# Substitutions in a nanobody designed against a Halobellus Amphi-Trp protein

The starting design was a nanobody (VHH) that lay across a strand, its adjoining loops and nearby helices of an Amphi-Trp domain-containing protein from Halobellus. None of the designs was made or assayed, and all structures and binding outcomes were computed.

Target sequence: MVAGDNGGADSTPEKDERPDADATSPTRIRSLAVTTTDVVDALEARVRRQRRIVLRVTPPFSGRMRARIHDAGVVDEADTEAGADHDAGHSAASPLSLPPERFVDAPPAYPTVDETEDELRASATTYTRERHQNRHREAVEAWREAVRERLVDSVTIPTETGPHTITVSYLS

Starting nanobody: EVQLVESGGGLVQAGGSLRLSCAASGSISSAKETGWYRQAPGKQRVVVASIFRSGSADYSNSVKGRFTISRDNAKNTVYLQMNSLKPEDTAVYYCWLLSSSNAFYWGQGTQVTVSS

In silico complex, binder last:
Amino acid sequence: MVAGDNGGADSTPEKDERPDADATSPTRIRSLAVTTTDVVDALEARVRRQRRIVLRVTPPFSGRMRARIHDAGVVDEADTEAGADHDAGHSAASPLSLPPERFVDAPPAYPTVDETEDELRASATTYTRERHQNRHREAVEAWREAVRERLVDSVTIPTETGPHTITVSYLS
Amino acid sequence: EVQLVESGGGLVQAGGSLRLSCAASGSISSAKETGWYRQAPGKQRVVVASIFRSGSADYSNSVKGRFTISRDNAKNTVYLQMNSLKPEDTAVYYCWLLSSSNAFYWGQGTQVTVSS
């Protein structure tokens, strides 16, 4: 019996620029649930340059997905490595890494320790390290609240087939 | 409506440098995010770098330390400085912009070819 090869595959090289099945494509995602705390924590970590923190969505993708805070780390590239290293190019579904900045509309500048020190020294209160630490903590909490007030209802991500908009639901 | 036009691509030897520019037809000062992605022959598009309104930048691991993204709001232009170029950086590079209203815009692309 023949191998069932009738030559159709060798004559159409330009037609399949859409290799991904819907199950492996982020375009299957219609809504995304995430906690407000995860978004604020991730954004704070990124603006402080402490860690490469993202909101991560793990495949397979479906219409309703959950994003969770994920520490990609300077040395931990496992989500990219798992998706890219064992197959040719982009053939397996990779976790979706979402920068927290996409979830927040025009967040205020993060307070610096120098700014809060200057404010304390300009006040009538005598400077101490403890008072500076308290003033800075209060400034950071005010910043975190301002971020919560600016959370968006949808995010748009670049995908292999173009922009894709996802509705965001916050779990408190 | 924002139109984006890339320029600065070309042919360069490995180890060389190029600076890509992306000129926007309107103000980019309120844009949430701008960035670059690239598409190598026969491959899917991948994000290379992005920069947010805050000035925070994000890079793919393959270009980190070699590429620098910046935005000049006064000139409505986004830049990608590419140093220590490798043959695997050969691709069409596209600029993109995410507006404050979540509208997404893409440029036409500029070819970068790195010879060994």
């Amino acid at each position: 019996m023949v191998a069932g090869d009738n030559g159709g595959a060798d004559s159409t090289p330009e037609k399949d620029e859409r290799p991904d099945a819907d199950a492996t494509s982020p375009t299957r995602i219609r809504s995304l649930a995430v906690t407000t705390t995860d978004v604020v924590d991730a954004l704070e970590a990124r603006v402080r340059r402490q860690r490469r923190i993202v909101l991560r969505v793990t495949p397979p993708f479906s219409g309703r997905m959950r994003a969770r805070i994920h520490d990609a780390g300077v040395v931990d590239e496992a989500d990219t490595e798992a998706g890219a290293d064992h197959d040719a190019g982009h053939s397996a579904a990779s976790p979706l890494s979402l920068p927290p900045e996409r979830f927040v509309d025009a967040p205020p500048a993060y307070p610096t320790v120098d700014e809060t020190e200057d404010e304390l020294r300009a006040s009538a209160t005598t400077y101490t390290r403890e008072r500076h630490q308290n003033r800075h903590r209060e400034a950071v909490e005010a910043w975190r609240e301002a971020v919560r007030e600016r959370l968006v209802d949808s995010v748009t991500i670049p995908t292999e087939t173009g922009p894709h908009t996802i509705t965001v639901s916050y779990l408190s | 409506e924002v139109q984006l036009v890339e320029s600065g691509g070309g042919l360069v030897q490995a180890g060389g440098s190029l600076r890509l520019s992306c000129a926007a037809s309107g103000s980019i000062s309120s844009a949430k995010e701008t960035g670059w992605y690239r598409q190598a022959p026969g491959k899917q598009r991948v994000v290379v770098a992005s920069i947010f309104r805050s000035g925070s930048a994000d890079y793919s691991n393959s270009v980190k330390g070699r590429f620098t993204i910046s935005r000049d709001n006064a000139k409505n232009t986004v830049y990608l400085q590419m140093n220590s170029l490798k043959p695997e950086d050969t691709a069409v590079y596209y600029c993109w912009l995410l507006s404050s209203s979540n509208a997404f815009y893409w440029g036409q692309g500029t070819q970068v070819t790195v010879s060994s």

Residues are numbered sequentially along each chain, without an antibody numbering scheme. One part of the interface was largely nonpolar. The binder's CDR3 residues W96, L98 and F104, with framework V47 and W106, covered target T156, P158, G162 and P163. Alongside, binder N102 hydrogen-bonded to the backbone and side chain of target S154, and binder Q44 rested against target E160.

The other part was charged. Binder E33 and D58 formed salt bridges with target R102 and R46, respectively. Binder F52 lay against target P99 and E101, and binder K32 against target D105, while binder K64 sat near the like charge of target R52.

Each round altered the parent, meaning the best nanobody up to that point.

## Round 1: F104Y

F104Y in CDR3 left predicted binding about the same, and the parent was kept. Tyrosine preserved the ring's contacts with target T156, P158 and P163, reached target I157 and hydrogen-bonded to the T156 backbone. Binder V47, however, lost contact with target P158, which may have offset these gains.

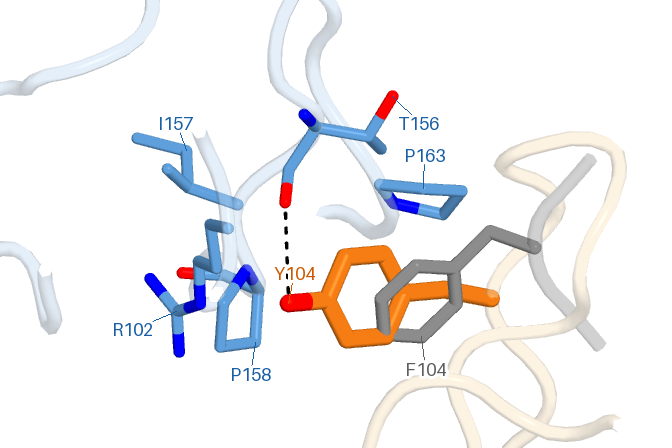
F104Y is shown with the old side chain in gray, the new one in orange, and target residues including T156, I157, P158 and P163 in blue. Dashes in these pictures mark polar contacts in a single prediction; the description keeps to bonds found in a majority of the models.

## Round 2: F52R

F52R in CDR2 came out behind in the prediction and was dropped. Phenylalanine had rested on target P99 and E101, whereas the arginine variant could not be placed reliably. Although arginine can pair with glutamate, a flat nonpolar ring probably suited the proline better.

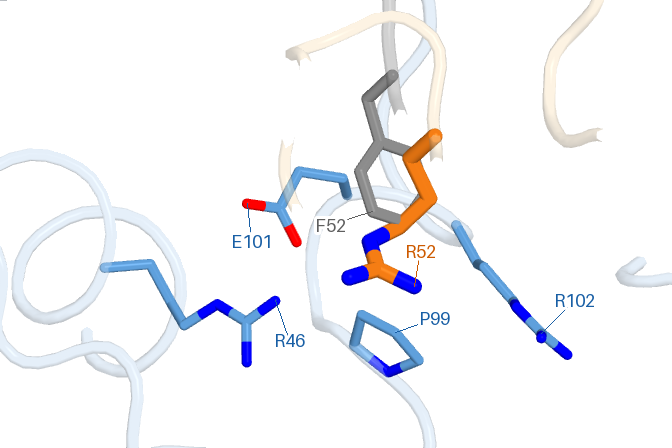
F52R is shown with target R46, P99, E101 and R102.

## Round 3: T34M

With T34M in CDR1, predicted binding was essentially unchanged, so the parent stayed. Neither the small polar threonine nor the longer, nonpolar methionine made a persistent contact with the target.

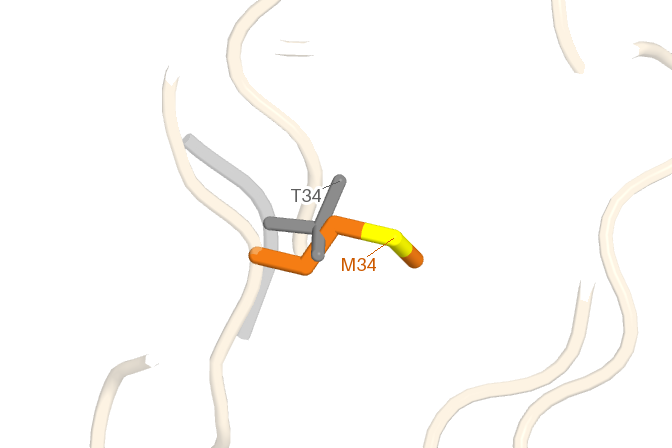
T34M is shown with no target residue close enough to draw.

## Round 4: L98I

L98I in CDR3 was predicted to bind more tightly and became the parent. Leucine had pressed against T156 in the target strand, while isoleucine only grazed it, and the binder shifted. The gain thus did not appear to come from closer contact at this position. Isoleucine branches nearer the backbone and may have let CDR3 settle more favorably.

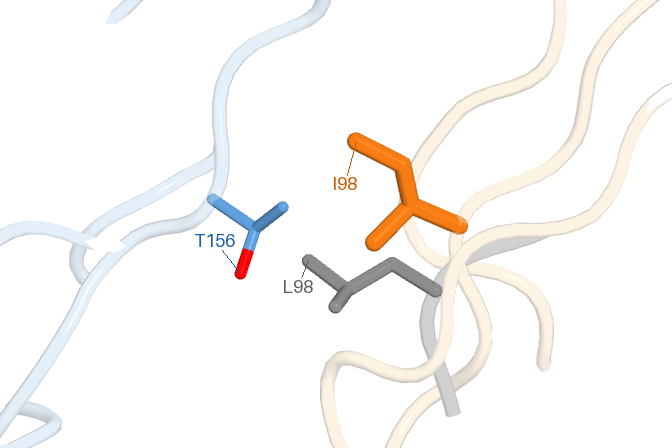
L98I is shown beside target T156.

## Round 5: F104M

F104M was predicted to diminish binding sharply and was rejected. The phenyl ring had spanned target T156, P158 and P163, and with methionine no dependable binding arrangement emerged. Given that tyrosine was tolerated, this proline-rich surface seemed to favor a rigid aromatic face over a flexible hydrophobic chain.

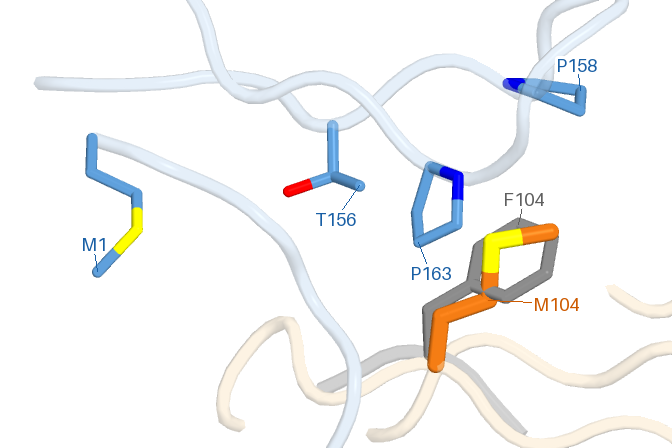
F104M is shown with target residues including T156, P158 and P163.

## Round 6: I98F

I98F came out far behind in the prediction, and isoleucine stayed. The parent had made light contact with target T156 here, but the variant's position on the target was uncertain. Since leucine and isoleucine were both accommodated, the ring may have been too bulky.

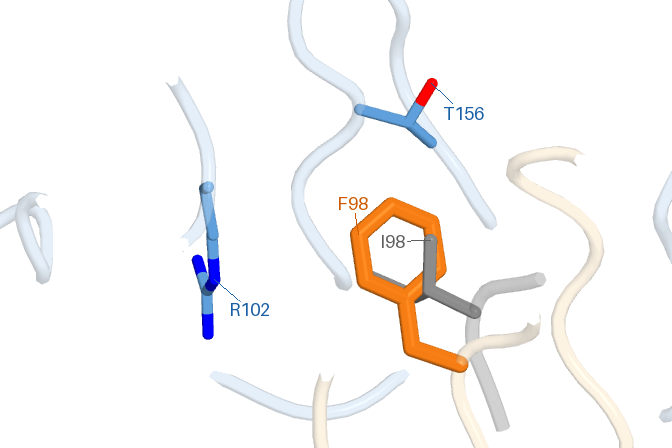
I98F is shown with target R102 and T156.

## Round 7: K32S and Y59F

K32S in CDR1 and Y59F in CDR2 together greatly reduced predicted binding, and neither was kept. In the parent, binder K32 had brushed target R102, V104, D105 and V152, and binder Y59 had just reached target R52. The variant had no reliable placement. Losing a positive charge near target D105 could have mattered, but this could not be separated from losing the tyrosine hydroxyl.

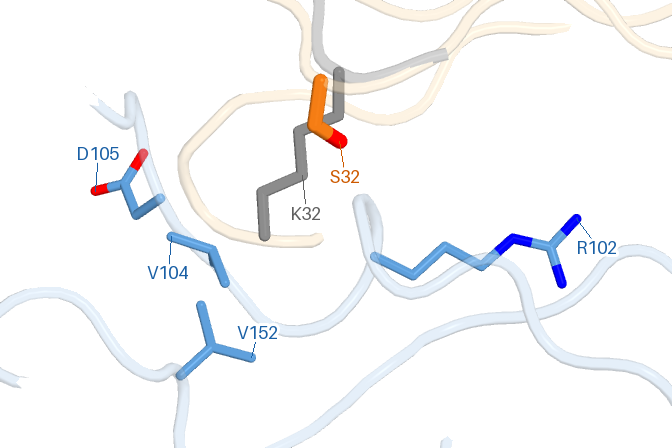
K32S is shown with target R102, V104, D105 and V152.

## Round 8: F52Y

F52Y was expected to hurt binding badly and was discarded. Phenylalanine's contacts with target P99 and E101 gave way to a poorly defined complex. The only addition was a hydroxyl, suggesting that the site had little tolerance for extra length or polarity at the ring's tip.

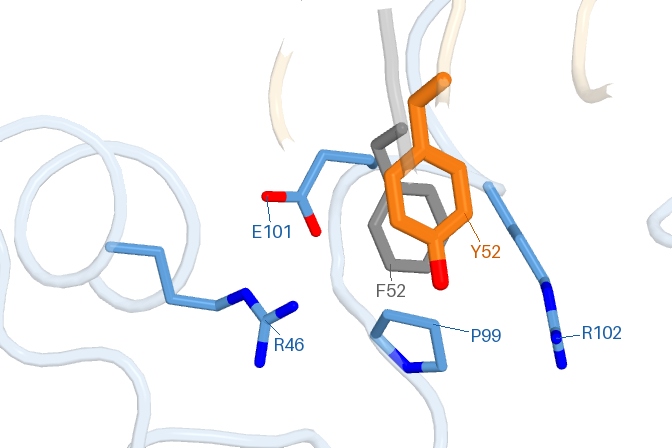
F52Y is shown among target R46, P99, E101 and R102.

## Round 9: K32I and F52W

The variant carrying K32I and F52W was predicted to bind much more weakly, leaving the parent in place. It removed the lysine near target D105 and enlarged the ring against target P99 and E101, and its own contacts could not be established. The result fitted a preference for phenylalanine at binder position 52, although either substitution could have been responsible.

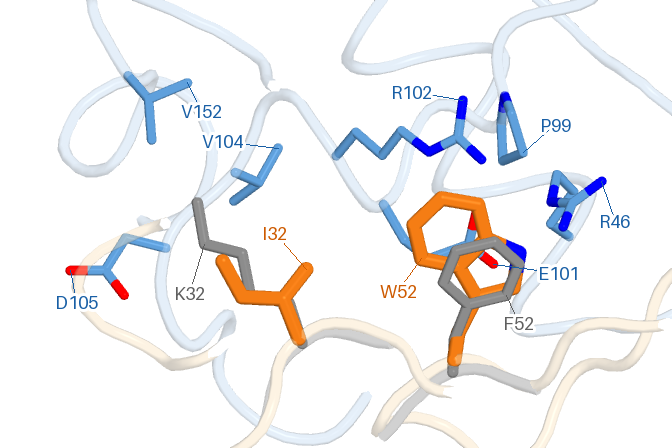
F52W and K32I are laid onto the earlier design's pose, with target residues including P99, E101, R102 and D105.

## Round 10: S100Q

S100Q in CDR3 reduced predicted binding and was not retained. Serine had made only glancing contact with target D105, and the glutamine variant could not be positioned with confidence. So small a contact did not explain the loss.

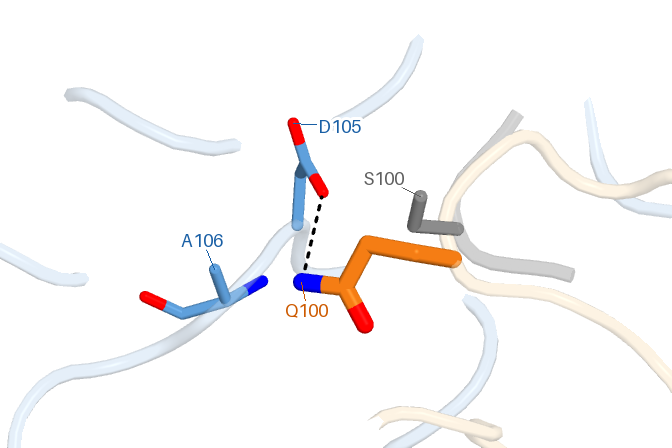
S100Q is shown near target D105 and A106.

## Round 11: A31I and S54N

A31I in CDR1 and S54N in CDR2 came out far ahead in the prediction, and both entered the parent. Binder position 31 had no lasting target contact before or after. Binder S54 had skimmed target E101, and the longer asparagine also lightly reached target V47.

As the binder shifted, its F52 gained contact with target R102 and its S56 formed a hydrogen bond to target E101. The benefit may therefore have come from seating CDR2 better against this target helix, though neither substitution could be credited alone.

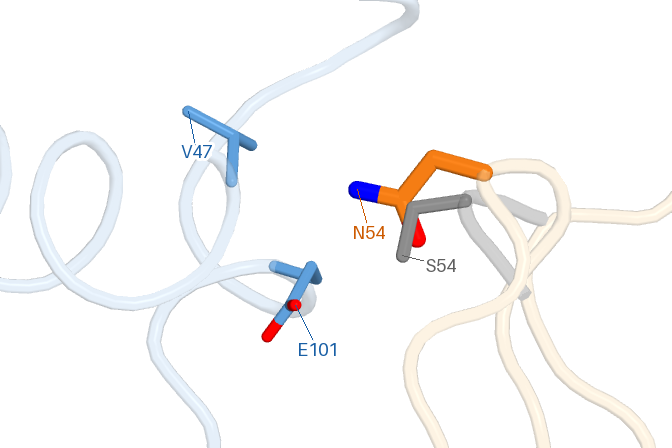
S54N is shown with target V47 and E101.

## Round 12: S56W

Predicted binding fell steeply with S56W in CDR2, so serine was retained. Tryptophan lay against target R46 and E101 but gave up the hydrogen bond to E101. The binder also moved, separating its W106 from target P163. A large ring in place of a small hydrogen-bond donor apparently disturbed both parts of the interface.

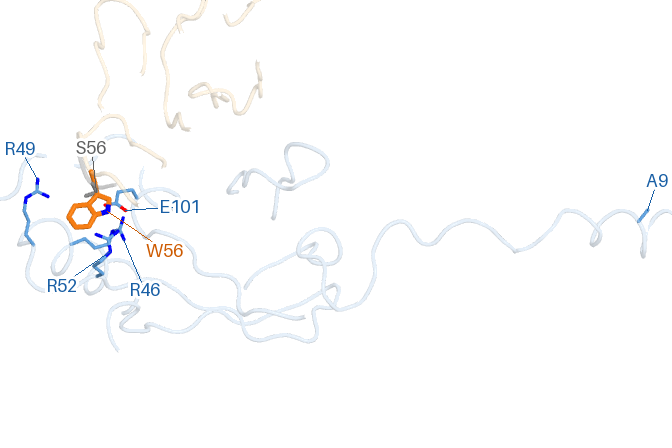
S56W is shown with target residues including R46, R49, R52 and E101.

## Round 13: S100Y

S100Y came out level with the parent in the prediction and was not adopted. Where serine had scarcely reached target D105, tyrosine rested on both D105 and A106. In the shifted complex, binder R45 met target E160, but binder F104 lost target P158. The new contacts seemed to be traded for an existing one.

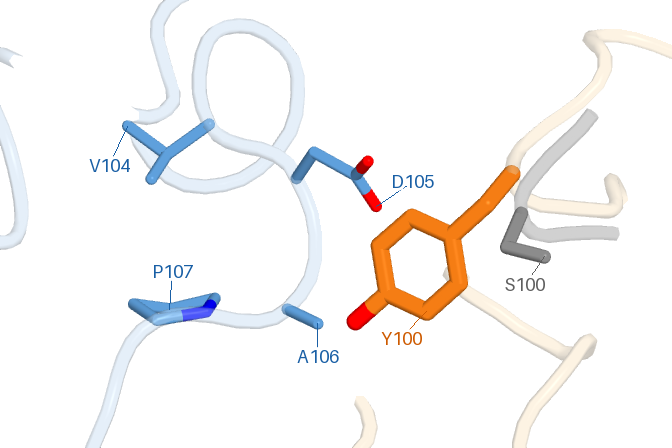
S100Y is shown with target V104, D105, A106 and P107.

## Round 14: S56N and D58N

The CDR2 pair S56N and D58N was predicted to diminish binding and was set aside. Binder N56 still hydrogen-bonded to target E101, while binder N58 made a hydrogen bond to target R46 in place of the salt bridge. Losing that charge pairing was a plausible cause, but the binder also shifted, and neither substitution was tried alone.

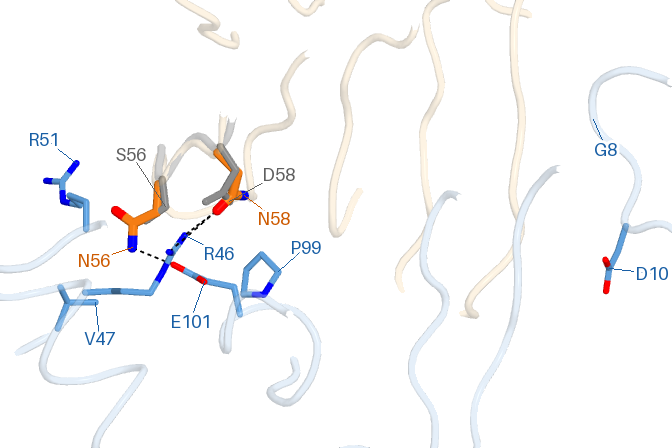
D58N and S56N are shown with target residues including R46, V47, P99 and E101.

## Round 15: T34M

T34M, now on a parent carrying A31I, S54N and L98I, improved predicted binding and was carried forward. Again neither side chain held a contact with the target, though the binder shifted. Methionine may have altered packing within the nanobody, but the contacts offered no explanation. Its neutral result in round 3 suggested that its value depended on the intervening substitutions.

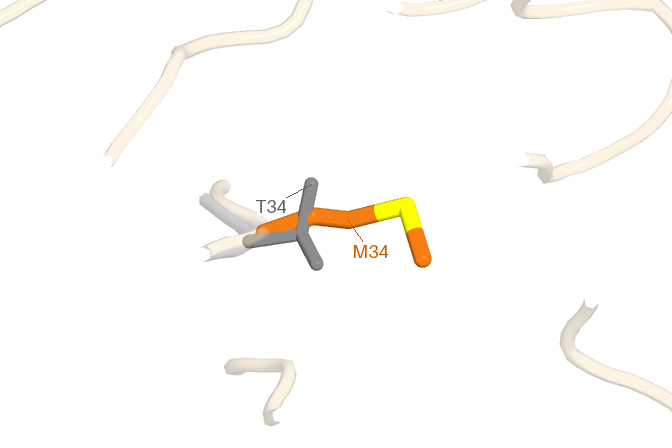
T34M is shown without target residues, none being near enough to draw.

## Round 16: A57T and N102D

A57T in CDR2 with N102D in CDR3 was expected to hurt binding severely, and the parent stood. Threonine made faint contacts with target R46 and R52, where alanine had made no steady ones. Aspartate kept the contact with target T156 and the side-chain hydrogen bond to target S154, but lost the bond to the S154 backbone. Its lack of asparagine's amide donor could account for that loss, although A57T may also have contributed to the outcome.

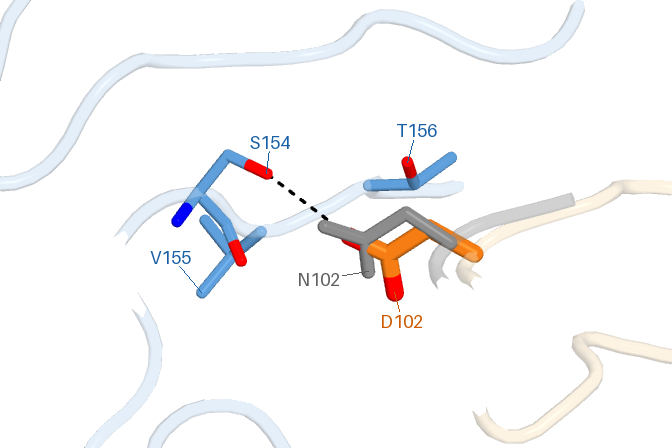
N102D is shown beside target S154, V155 and T156.

## The final design and what the target favors

The best design combined A31I, T34M, S54N and L98I. It was predicted to bind far more tightly than the starting nanobody, with a confidently modelled interface.

Final nanobody: EVQLVESGGGLVQAGGSLRLSCAASGSISSIKEMGWYRQAPGKQRVVVASIFRNGSADYSNSVKGRFTISRDNAKNTVYLQMNSLKPEDTAVYYCWLISSSNAFYWGQGTQVTVSS

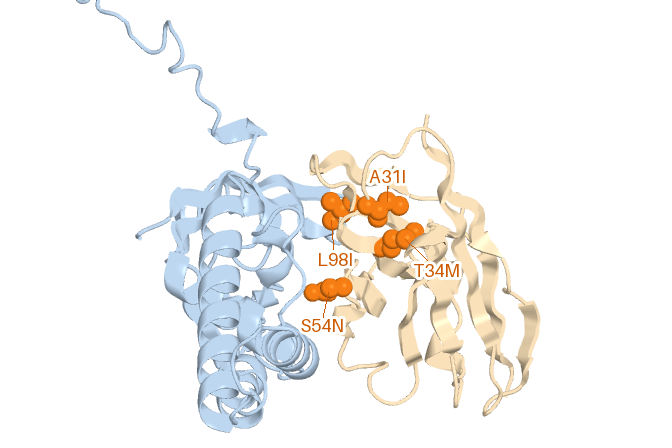
The whole final complex is shown with the target in pale blue, the binder in pale orange and the side chains that differ from the start as orange spheres.

Along the target strand and its proline-rich stretch, the predictions favored an aromatic ring at binder position 104 and an aliphatic side chain, preferably isoleucine, at 98. An amide at binder position 102, able to bond to both the backbone and side chain of target S154, also seemed preferred. Binder Y37, V47 and W96 covered target P158, with Y37 also bonding to the target T159 backbone, and binder W106 covered target P163. These four binder residues were never varied.

At the target helices, the predictions favored phenylalanine at binder position 52 against target P99, E101 and R102, a small hydrogen-bond donor at 56 for target E101, and probably an acid at 58 for target R46. Target R102 was also held by a salt bridge from binder E33 and a hydrogen bond to its backbone from binder K32.

The predictions disfavored arginine or tyrosine at binder position 52, bulky rings at 56 or 98, methionine at 104 and glutamine at 100, as well as both pairs that replaced binder K32. Overall, they favored keeping the aromatic and charged anchors while adjusting residues with little or no target contact, where every gain came with a shift in how the nanobody sat.